# Editing a minibinder against a LytTR-type domain protein

The target is an HTH LytTR-type domain-containing protein from Bacteroidota, and the sequence used may represent just one domain of it.

Target sequence: MQSFFFIHLKGKFVRIDVKDIRYALSVAHHVKICVEQGTFIPHLSLKQLETILPVKSFCRVNRGTLVALNRIISFDKDEVVLKDIRFSFGDKYRKELEGKITVMLHQGGSSVKDVQSVAKKTSCAFQE

Its site consists of β-strands and nearby loops, where nonpolar L25, V27, I41 and I85 lie among positively charged K10, K32 and R63. The binder, a 64-residue minibinder, lays its first strand alongside target T39 to I41 and its second helix across the strands.

Starting binder: FPFEAEVESKEEFDEFIQKTREEAYQEIRELREAGNLGDAEEYEKLLRLFVKLVISDYREYLNQ

This is the structural model for those sequences.
């Protein structure tokens, strides 16, 4: 697993450390990669970026947004919230996120048997 | 605050924004013509957010 990678911008290769990435937002032929202290906007696709990032550390939350799991502050059926920004949460991305995170159930909640059970409990919490 | 993009001037930045909007609207139009209206609306929201954030970051970079 790579801890960093380089992107090509303005005729040079610029280092990006994976642990610094907060989210990536893609439109047209560019992806905005937001890191702790700045932003990079290379001519890349979100799919290219997903191929090299650790699958256990990142999740797509809508058609053009990839978030670092360790940067999620909260989420509900409509939004995923990070520090200083909120993203729309698409219905078809919900199961992927629920399969990658652990949700502690309140007392009396449904039993959890595996990773898929954790995702199901999250889905029940968002019945409204 | 680093801002790393394919632009070196205000003129290049404006061209980048214009080109990005034009390309995205072409894709949005194709979705609408194919009957994928929900996808088109979702993409339009993404475009608005992308442009807002990029302009905000560029302004912040210039003020450093």
């Amino acid at each position: 697993m790579q801890s960093f990678f380089f992107i090509h911008l303005k005729g040079k290769f610029v280092r990006i450390d994976v642990k610094d990435i907060r989210y990536a937002l893609s439109v047209a032929h560019h992806v905005k990669i937001c890191v702790e202290q700045g932003t990079f906007i290379p001519h890349l696709s979100l799919k290219q970026l997903e191929t090299i990032l650790p699958v256990k550390s990142f999740c797509r939350v809508n058609r053009g947004t990839l978030v670092a799991l360790n940067r999620i502050i909260s989420f509900d059926k409509d939004e995923v919230v990070l520090k200083d920004i909120r993203f729309s949460f698409g219905d078809k991305y919900r199961k992927e996120l629920e399969g990658k995170i652990t949700v502690m159930l309140h007392q009396g909640g449904s039993s959890v048997k595996d990773v898929q059970s954790v995702a199901k409990k999250t889905s029940c919490a968002f019945q409204e | 605050f680093p801002f790393e993009a394919e632009v070196e001037s205000k003129e290049e930045f404006d061209e980048f924004i214009q080109k990005t909007r034009e390309e995205a609207y072409q894709e949005i139009r194709e979705l609408r013509e194919a009957g994928n209206l929900g996808d088109a609306e979702e993409y339009e929201k993404l475009l608005r957010l992308f442009v807002k954030l990029v302009i905000s970051d560029y302004r912040e970079y210039l003020n450093q």

All structures and outcomes here are computed, and no binding has been measured. Edits always refer to binder residues, and each trial is compared with the current lead, initially the starting binder.

## Trial 1: E4→I + L46→P

This variant is predicted to bind far more weakly than the current lead. In the binder's strand, E4 forms backbone hydrogen bonds with target T39 and I41, whereas I4 keeps no stable contact. In the second helix, P46 retains target G64 but loses R63, and proline tends to disrupt helices. Either edit could be responsible, and both are dropped.

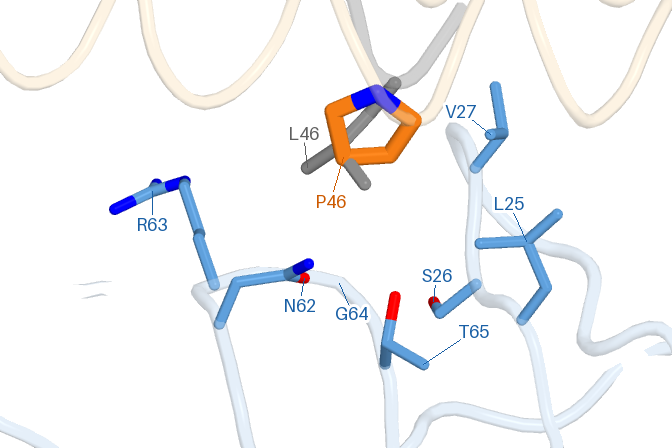
L46→P near target R63 and G64, with the old side chain gray, the new one orange and target residues blue, as in all close-ups. Each close-up shows one of several predicted models, with close polar atoms joined by dashes; the text goes by what most predictions agree on, which may be fewer bonds.

## Trial 2: E12→R + L46→A

The predicted consequence is preserved binding. Binder E12, in the first helix, only grazes target K10, so R12 has little to lose. A46 gives up target R63 and G64, while binder L49 gains target I85. Leucine at 46 seems dispensable here, but the lead is unchanged.

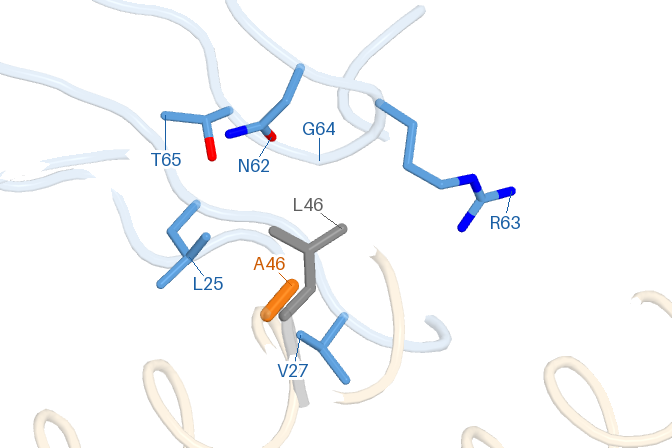
L46→A near target L25, V27, R63 and G64.

## Trial 3: L46→I + F50→W

Checked in silico, this pair looks like an upgrade. I46 rests against target L25, N62 and R63. One helical turn along, W50 keeps phenylalanine's contacts with target L25 and V27, loses K32 and adds a hydrogen bond to the L25 backbone. Tryptophan offers both a broad nonpolar face and a ring NH donor, which plausibly suits this spot. Binder E6 also gains a hydrogen bond to the target's K10 backbone. Both edits enter the lead, with the credit unresolved.

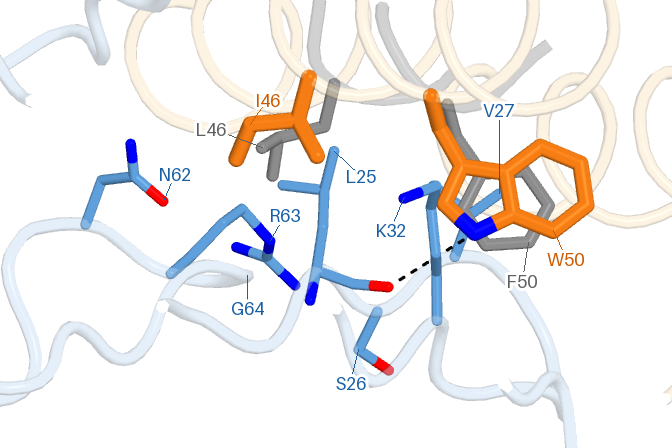
L46→I + F50→W near target L25, V27, N62 and R63.

## Trial 4: A5→V

The A5→V variant is expected to bind on par with the current lead. Both side chains touch target I41 from the loop after the binder's strand, so the added bulk finds no new partner. A salt bridge between binder E8 and target K10 disappears at no evident cost. A5 stays.

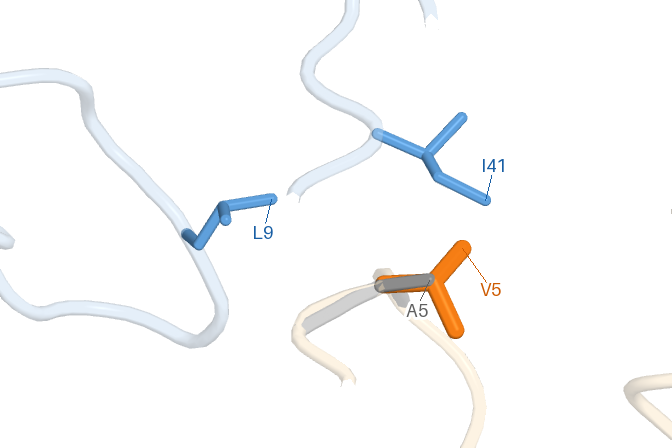
A5→V near target L9 and I41.

## Trial 5: F3→A

The expected consequence of F3→A is little change in binding. This strand position keeps target I41 but loses T39. Its neighbors rearrange: binder P2 loses its backbone bond to T39, while F1 moves to target I41 and E4 reaches target H30. These new contacts may compensate for the missing ring. F3 is retained.

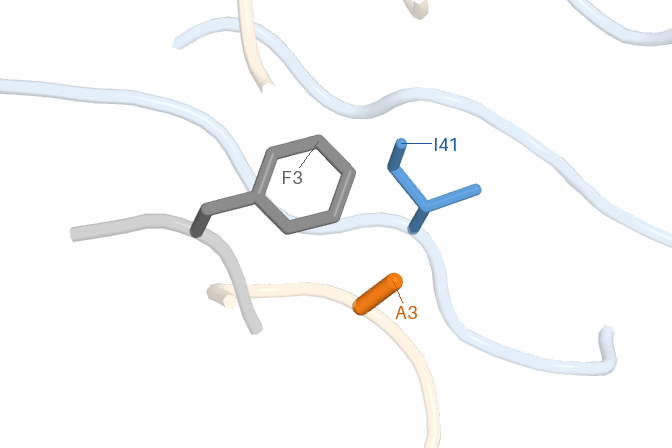
F3→A near target I41, with the old binder laid onto the new pose.

## Trial 6: V54→L

Modelled in silico, V54→L looks like a wash. In the second helix, valine touches target K32 and I41, and leucine only I41. Binder W50 loses its hydrogen bond but gains target H30, and binder L47 reaches target V27. Gains and losses may cancel, and V54 remains.

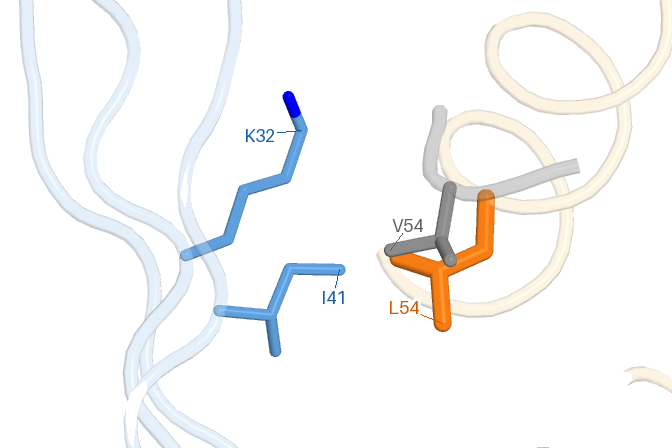
V54→L near target K32 and I41.

## Trial 7: I46→A + L53→F

This variant is predicted to bind more weakly than the current lead. A46 only brushes target L25 and V27, giving up isoleucine's fit against L25, N62 and R63. Further along the helix, F53 keeps target I85 but loses K32. Alanine at 46 was tolerated in trial 2, which casts suspicion on F53, although the background differs. Neither edit is kept.

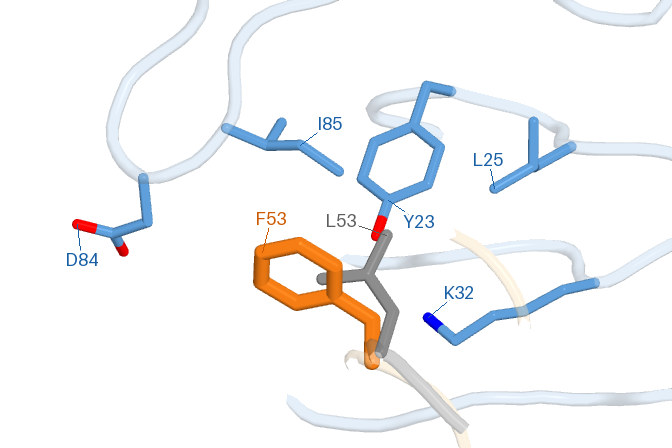
L53→F near target K32 and I85.

## Trial 8: E4→R + I46→D

The computed consequence is weakened binding. R4 preserves the backbone bonds to target T39 and I41 and adds contact with V14. D46 forms a salt bridge with target R63 and a hydrogen bond to the G64 backbone, but leaves L25. Stripping water from a charge beside a nonpolar patch may cost more than these bonds repay, though R4 could also contribute. Both are discarded.

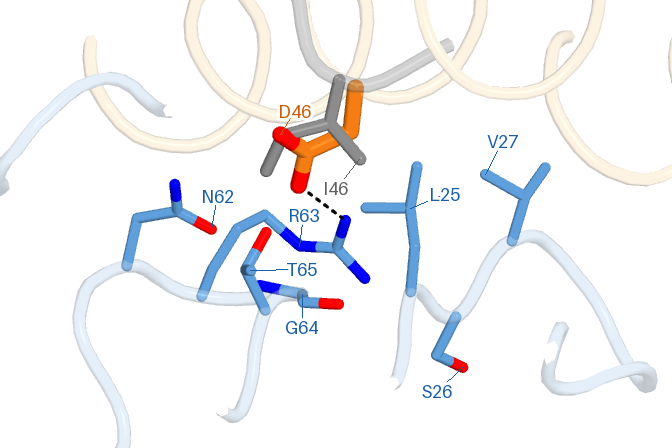
I46→D near target L25, R63 and G64.

## Trial 9: E6→D + I46→L

In silico, this pair makes no clear difference. The shorter D6 still touches target L9 and bonds to the K10 backbone. L46 trades target L25, N62 and R63 for V27 and G64. Since restoring leucine costs little, W50 is the likelier source of the gain in trial 3. The lead keeps E6 and I46.

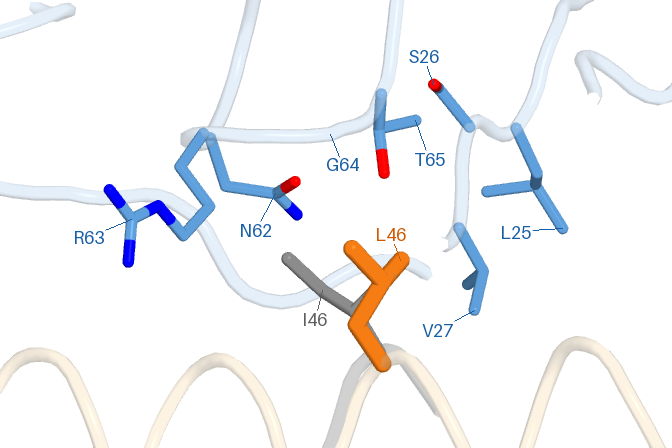
I46→L near target L25, V27, R63 and G64.

## Trial 10: E42→Y

The E42→Y variant is predicted to show weaker binding than the current lead. From the second helix, glutamate lies against target R63, while tyrosine contacts target S88 instead. The likely cost is losing an acidic partner for the arginine, and this time the edit stands alone. E42 stays.

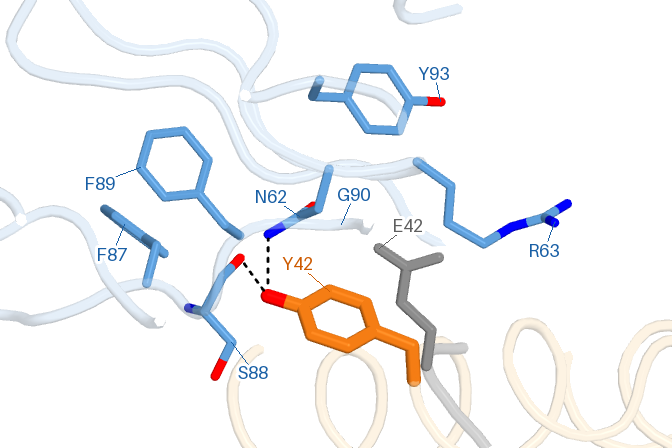
E42→Y near target R63 and S88.

## Trial 11: Y43→Q

The predicted consequence of Y43→Q is binding much as before. The tyrosine, also in the second helix, touches target V27 and R63 and bonds to the A28 backbone. Glutamine instead hydrogen-bonds to R63, and binder D39 gains a salt bridge to that arginine. These polar contacts may offset the lost ring. Y43 is retained.

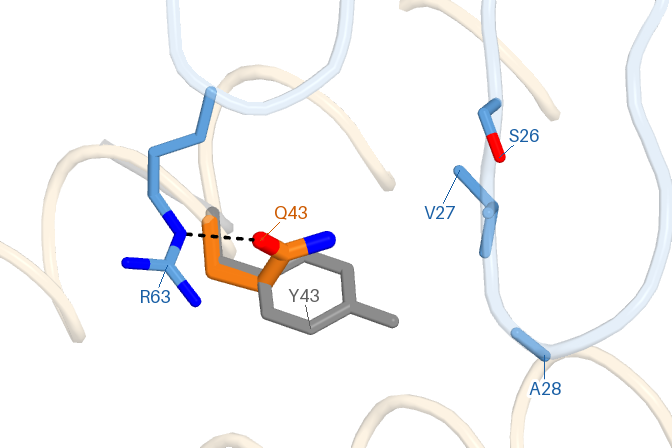
Y43→Q near target V27, A28 and R63.

## Trial 12: E27→G

Checked in silico, E27→G looks neutral. This first-helix glutamate only skims target A28 and H29, and glycine makes no lasting contact. The position appears peripheral, and the lead is unchanged.

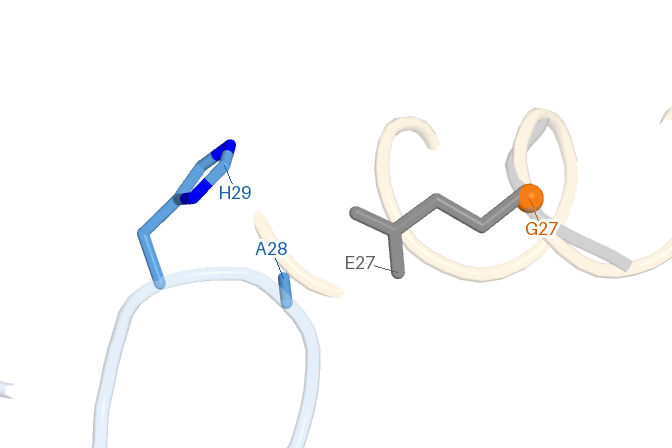
E27→G near target A28 and H29.

## Trial 13: F16→L

The F16→L variant is expected to match the current lead in binding. From the first helix, phenylalanine touches target H30 and I41, while leucine reaches only H30. A fairly large nonpolar side chain seems sufficient without an aromatic ring. F16 remains.

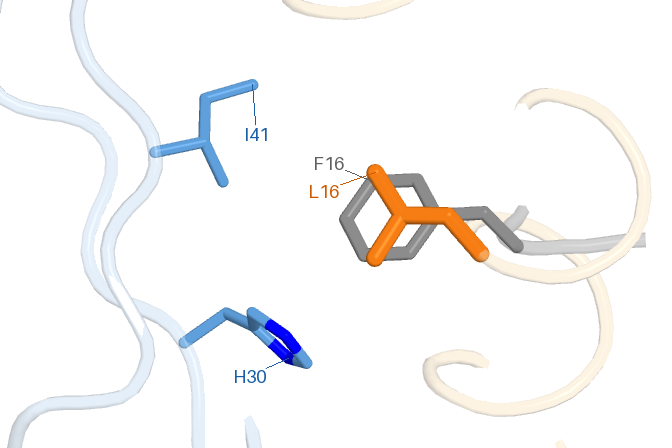
F16→L near target H30 and I41.

## Trial 14: P2→T

The modelled consequence of P2→T is strengthened binding. At the start of the binder's strand, proline forms a backbone hydrogen bond with target T39. Threonine keeps it, adds one with target Q37 and touches F40. Unlike proline, it has a backbone NH to donate, which probably extends the strand pairing. T2 joins the lead.

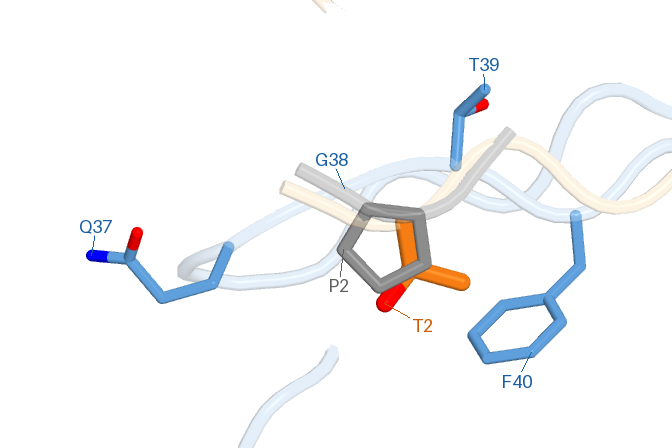
P2→T near target Q37, T39 and F40.

## Trial 15: E6→K + D57→Y

In silico, this pair looks like a large downgrade. K6 loses target L9 and the bond to the K10 backbone, and puts a positive charge beside that lysine. Y57, in the second helix, touches target G38 and T39 but gives up aspartate's salt bridge to K32. Binder T2 also loses its backbone pairing. Removing acids beside target lysines plausibly hurts, but the edits cannot be separated. Both are dropped.

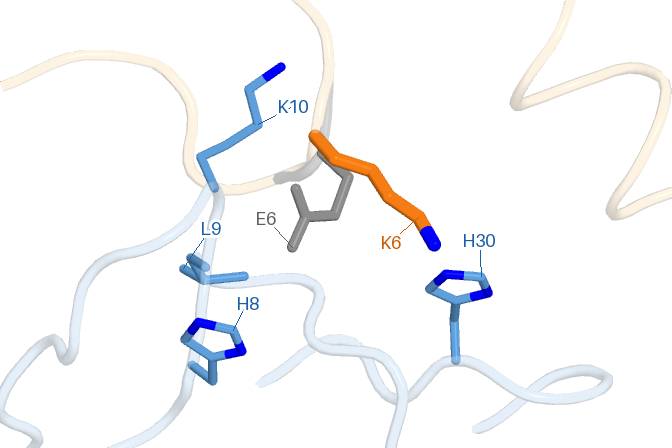
E6→K near target L9 and K10.

## Trial 16: T2→Y + E4→Y

This variant is predicted to bind less well than the current lead. Y2 bonds to the target's Q37 backbone, and Y4 touches target T39 and I41, but neither keeps its backbone-to-backbone bonds. Binder F3 pairs with T39 instead, suggesting that the strand slips out of register. Neither edit is carried forward.

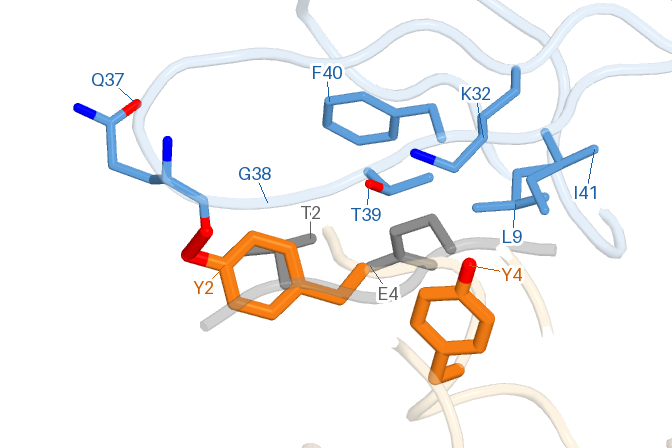
T2→Y + E4→Y near target Q37, T39, F40 and I41.

## Trial 17: T2→Y

The expected consequence of T2→Y alone is preserved binding. Tyrosine keeps the backbone bonds to target Q37 and T39, and its extra contacts, including V35 and G38, bring no clear gain. This suggests that the backbone matters most at position 2, and that the loss in trial 16 involves E4→Y. T2 stays.

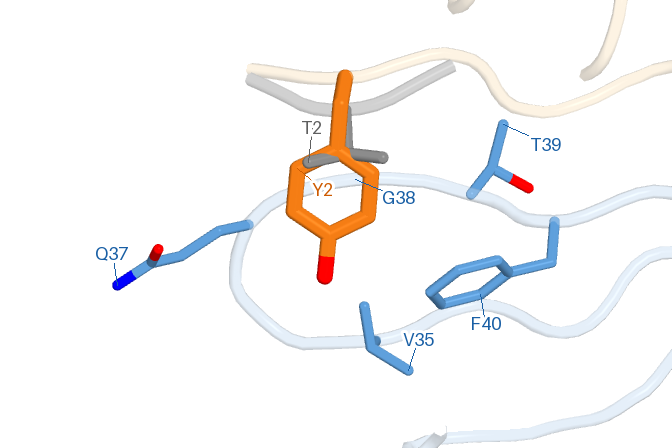
T2→Y near target V35, Q37, T39 and F40.

## Trial 18: F16→A + E23→K

Checked in silico, this pair looks like a major setback. Both sit in the first helix, where F16 touches target H30 and I41 and E23 only grazes target A28 and H29. The variant cannot be placed reliably on the target, so its contacts offer no explanation. Alanine may leave a cavity that leucine fills in trial 13, but K23 cannot be excluded. Both edits are discarded.

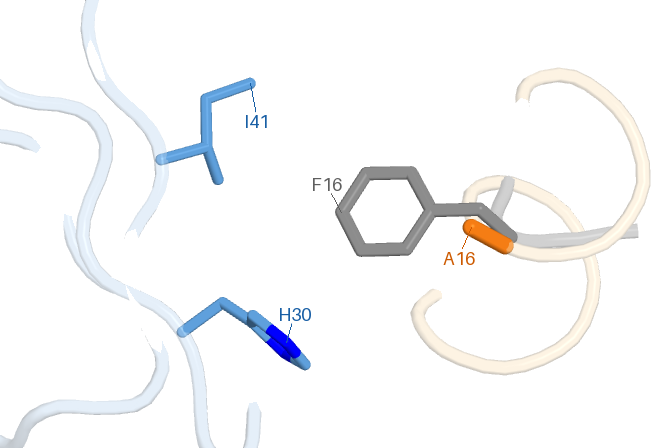
F16→A near target H30 and I41, with the variant laid onto the earlier design's pose.

## Trial 19: F1→I + E6→N

This variant is expected to bind about as well as the current lead. At the binder's tip, I1 loses target G38 and only brushes Q37. N6 keeps target L9 and the bond to the K10 backbone, suggesting that position 6 can do without a negative charge. The lead is unchanged.

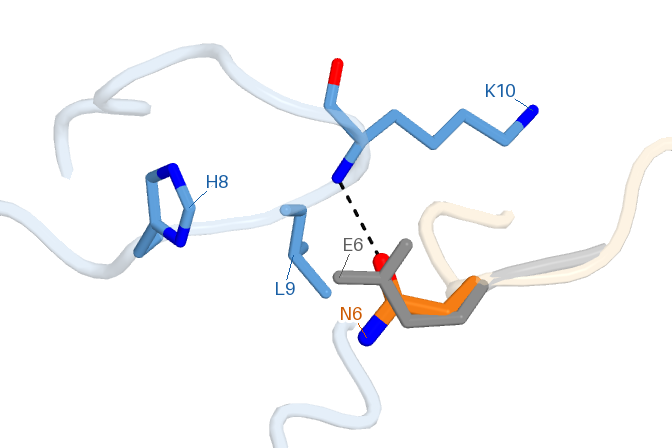
E6→N near target L9 and K10.

## The final design

The best design is the lead from trial 14, carrying P2→T + L46→I + F50→W. It is predicted to bind far better than the starting binder, with a confidently modelled interface.

Final binder: FTFEAEVESKEEFDEFIQKTREEAYQEIRELREAGNLGDAEEYEKILRLWVKLVISDYREYLNQ

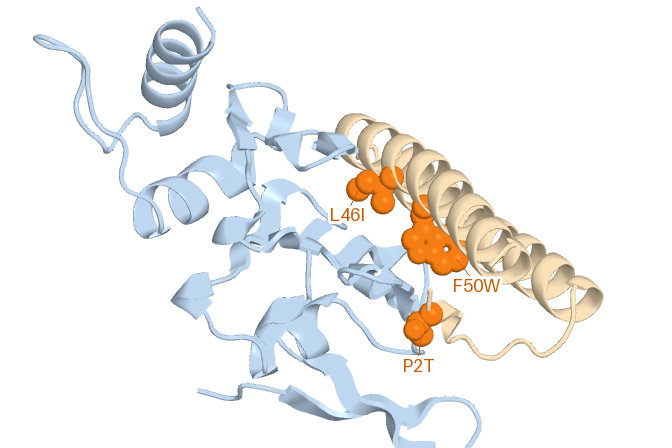
The final complex, with the target pale blue, the binder pale orange and side chains that differ from the start shown as orange spheres.

## What this target wants from a binder

The predictions favor a strand whose positions 2 and 4 pair backbone to backbone with target Q37, T39 and I41. Threonine or tyrosine serves at 2, where proline appears limiting. Glutamate is the safest choice at 4, since every replacement there appears in a variant predicted to bind more weakly.

They also favor a nonpolar helical face over target L25, V27 and I85, with tryptophan at 50, isoleucine or leucine at 46, and the leucines at 49 and 53 retained. Position 16 appears to need a sizable nonpolar side chain beside target H30.

Around this core, the predictions support acidic E42 beside target R63 and, less certainly, D57 beside target K32. The final model also pairs binder D39 with target K92. Glutamate, aspartate or asparagine at 6 can bond to the target's K10 backbone.

The clearest edit to avoid is tyrosine at 42. Proline or aspartate at 46, phenylalanine at 53, lysine at 6 or 23, tyrosine at 57 and alanine at 16 are also suspect, though each is tested only alongside another edit. Extra contacts alone do not ensure better predicted binding, so keep the strand in register and the nonpolar patch covered.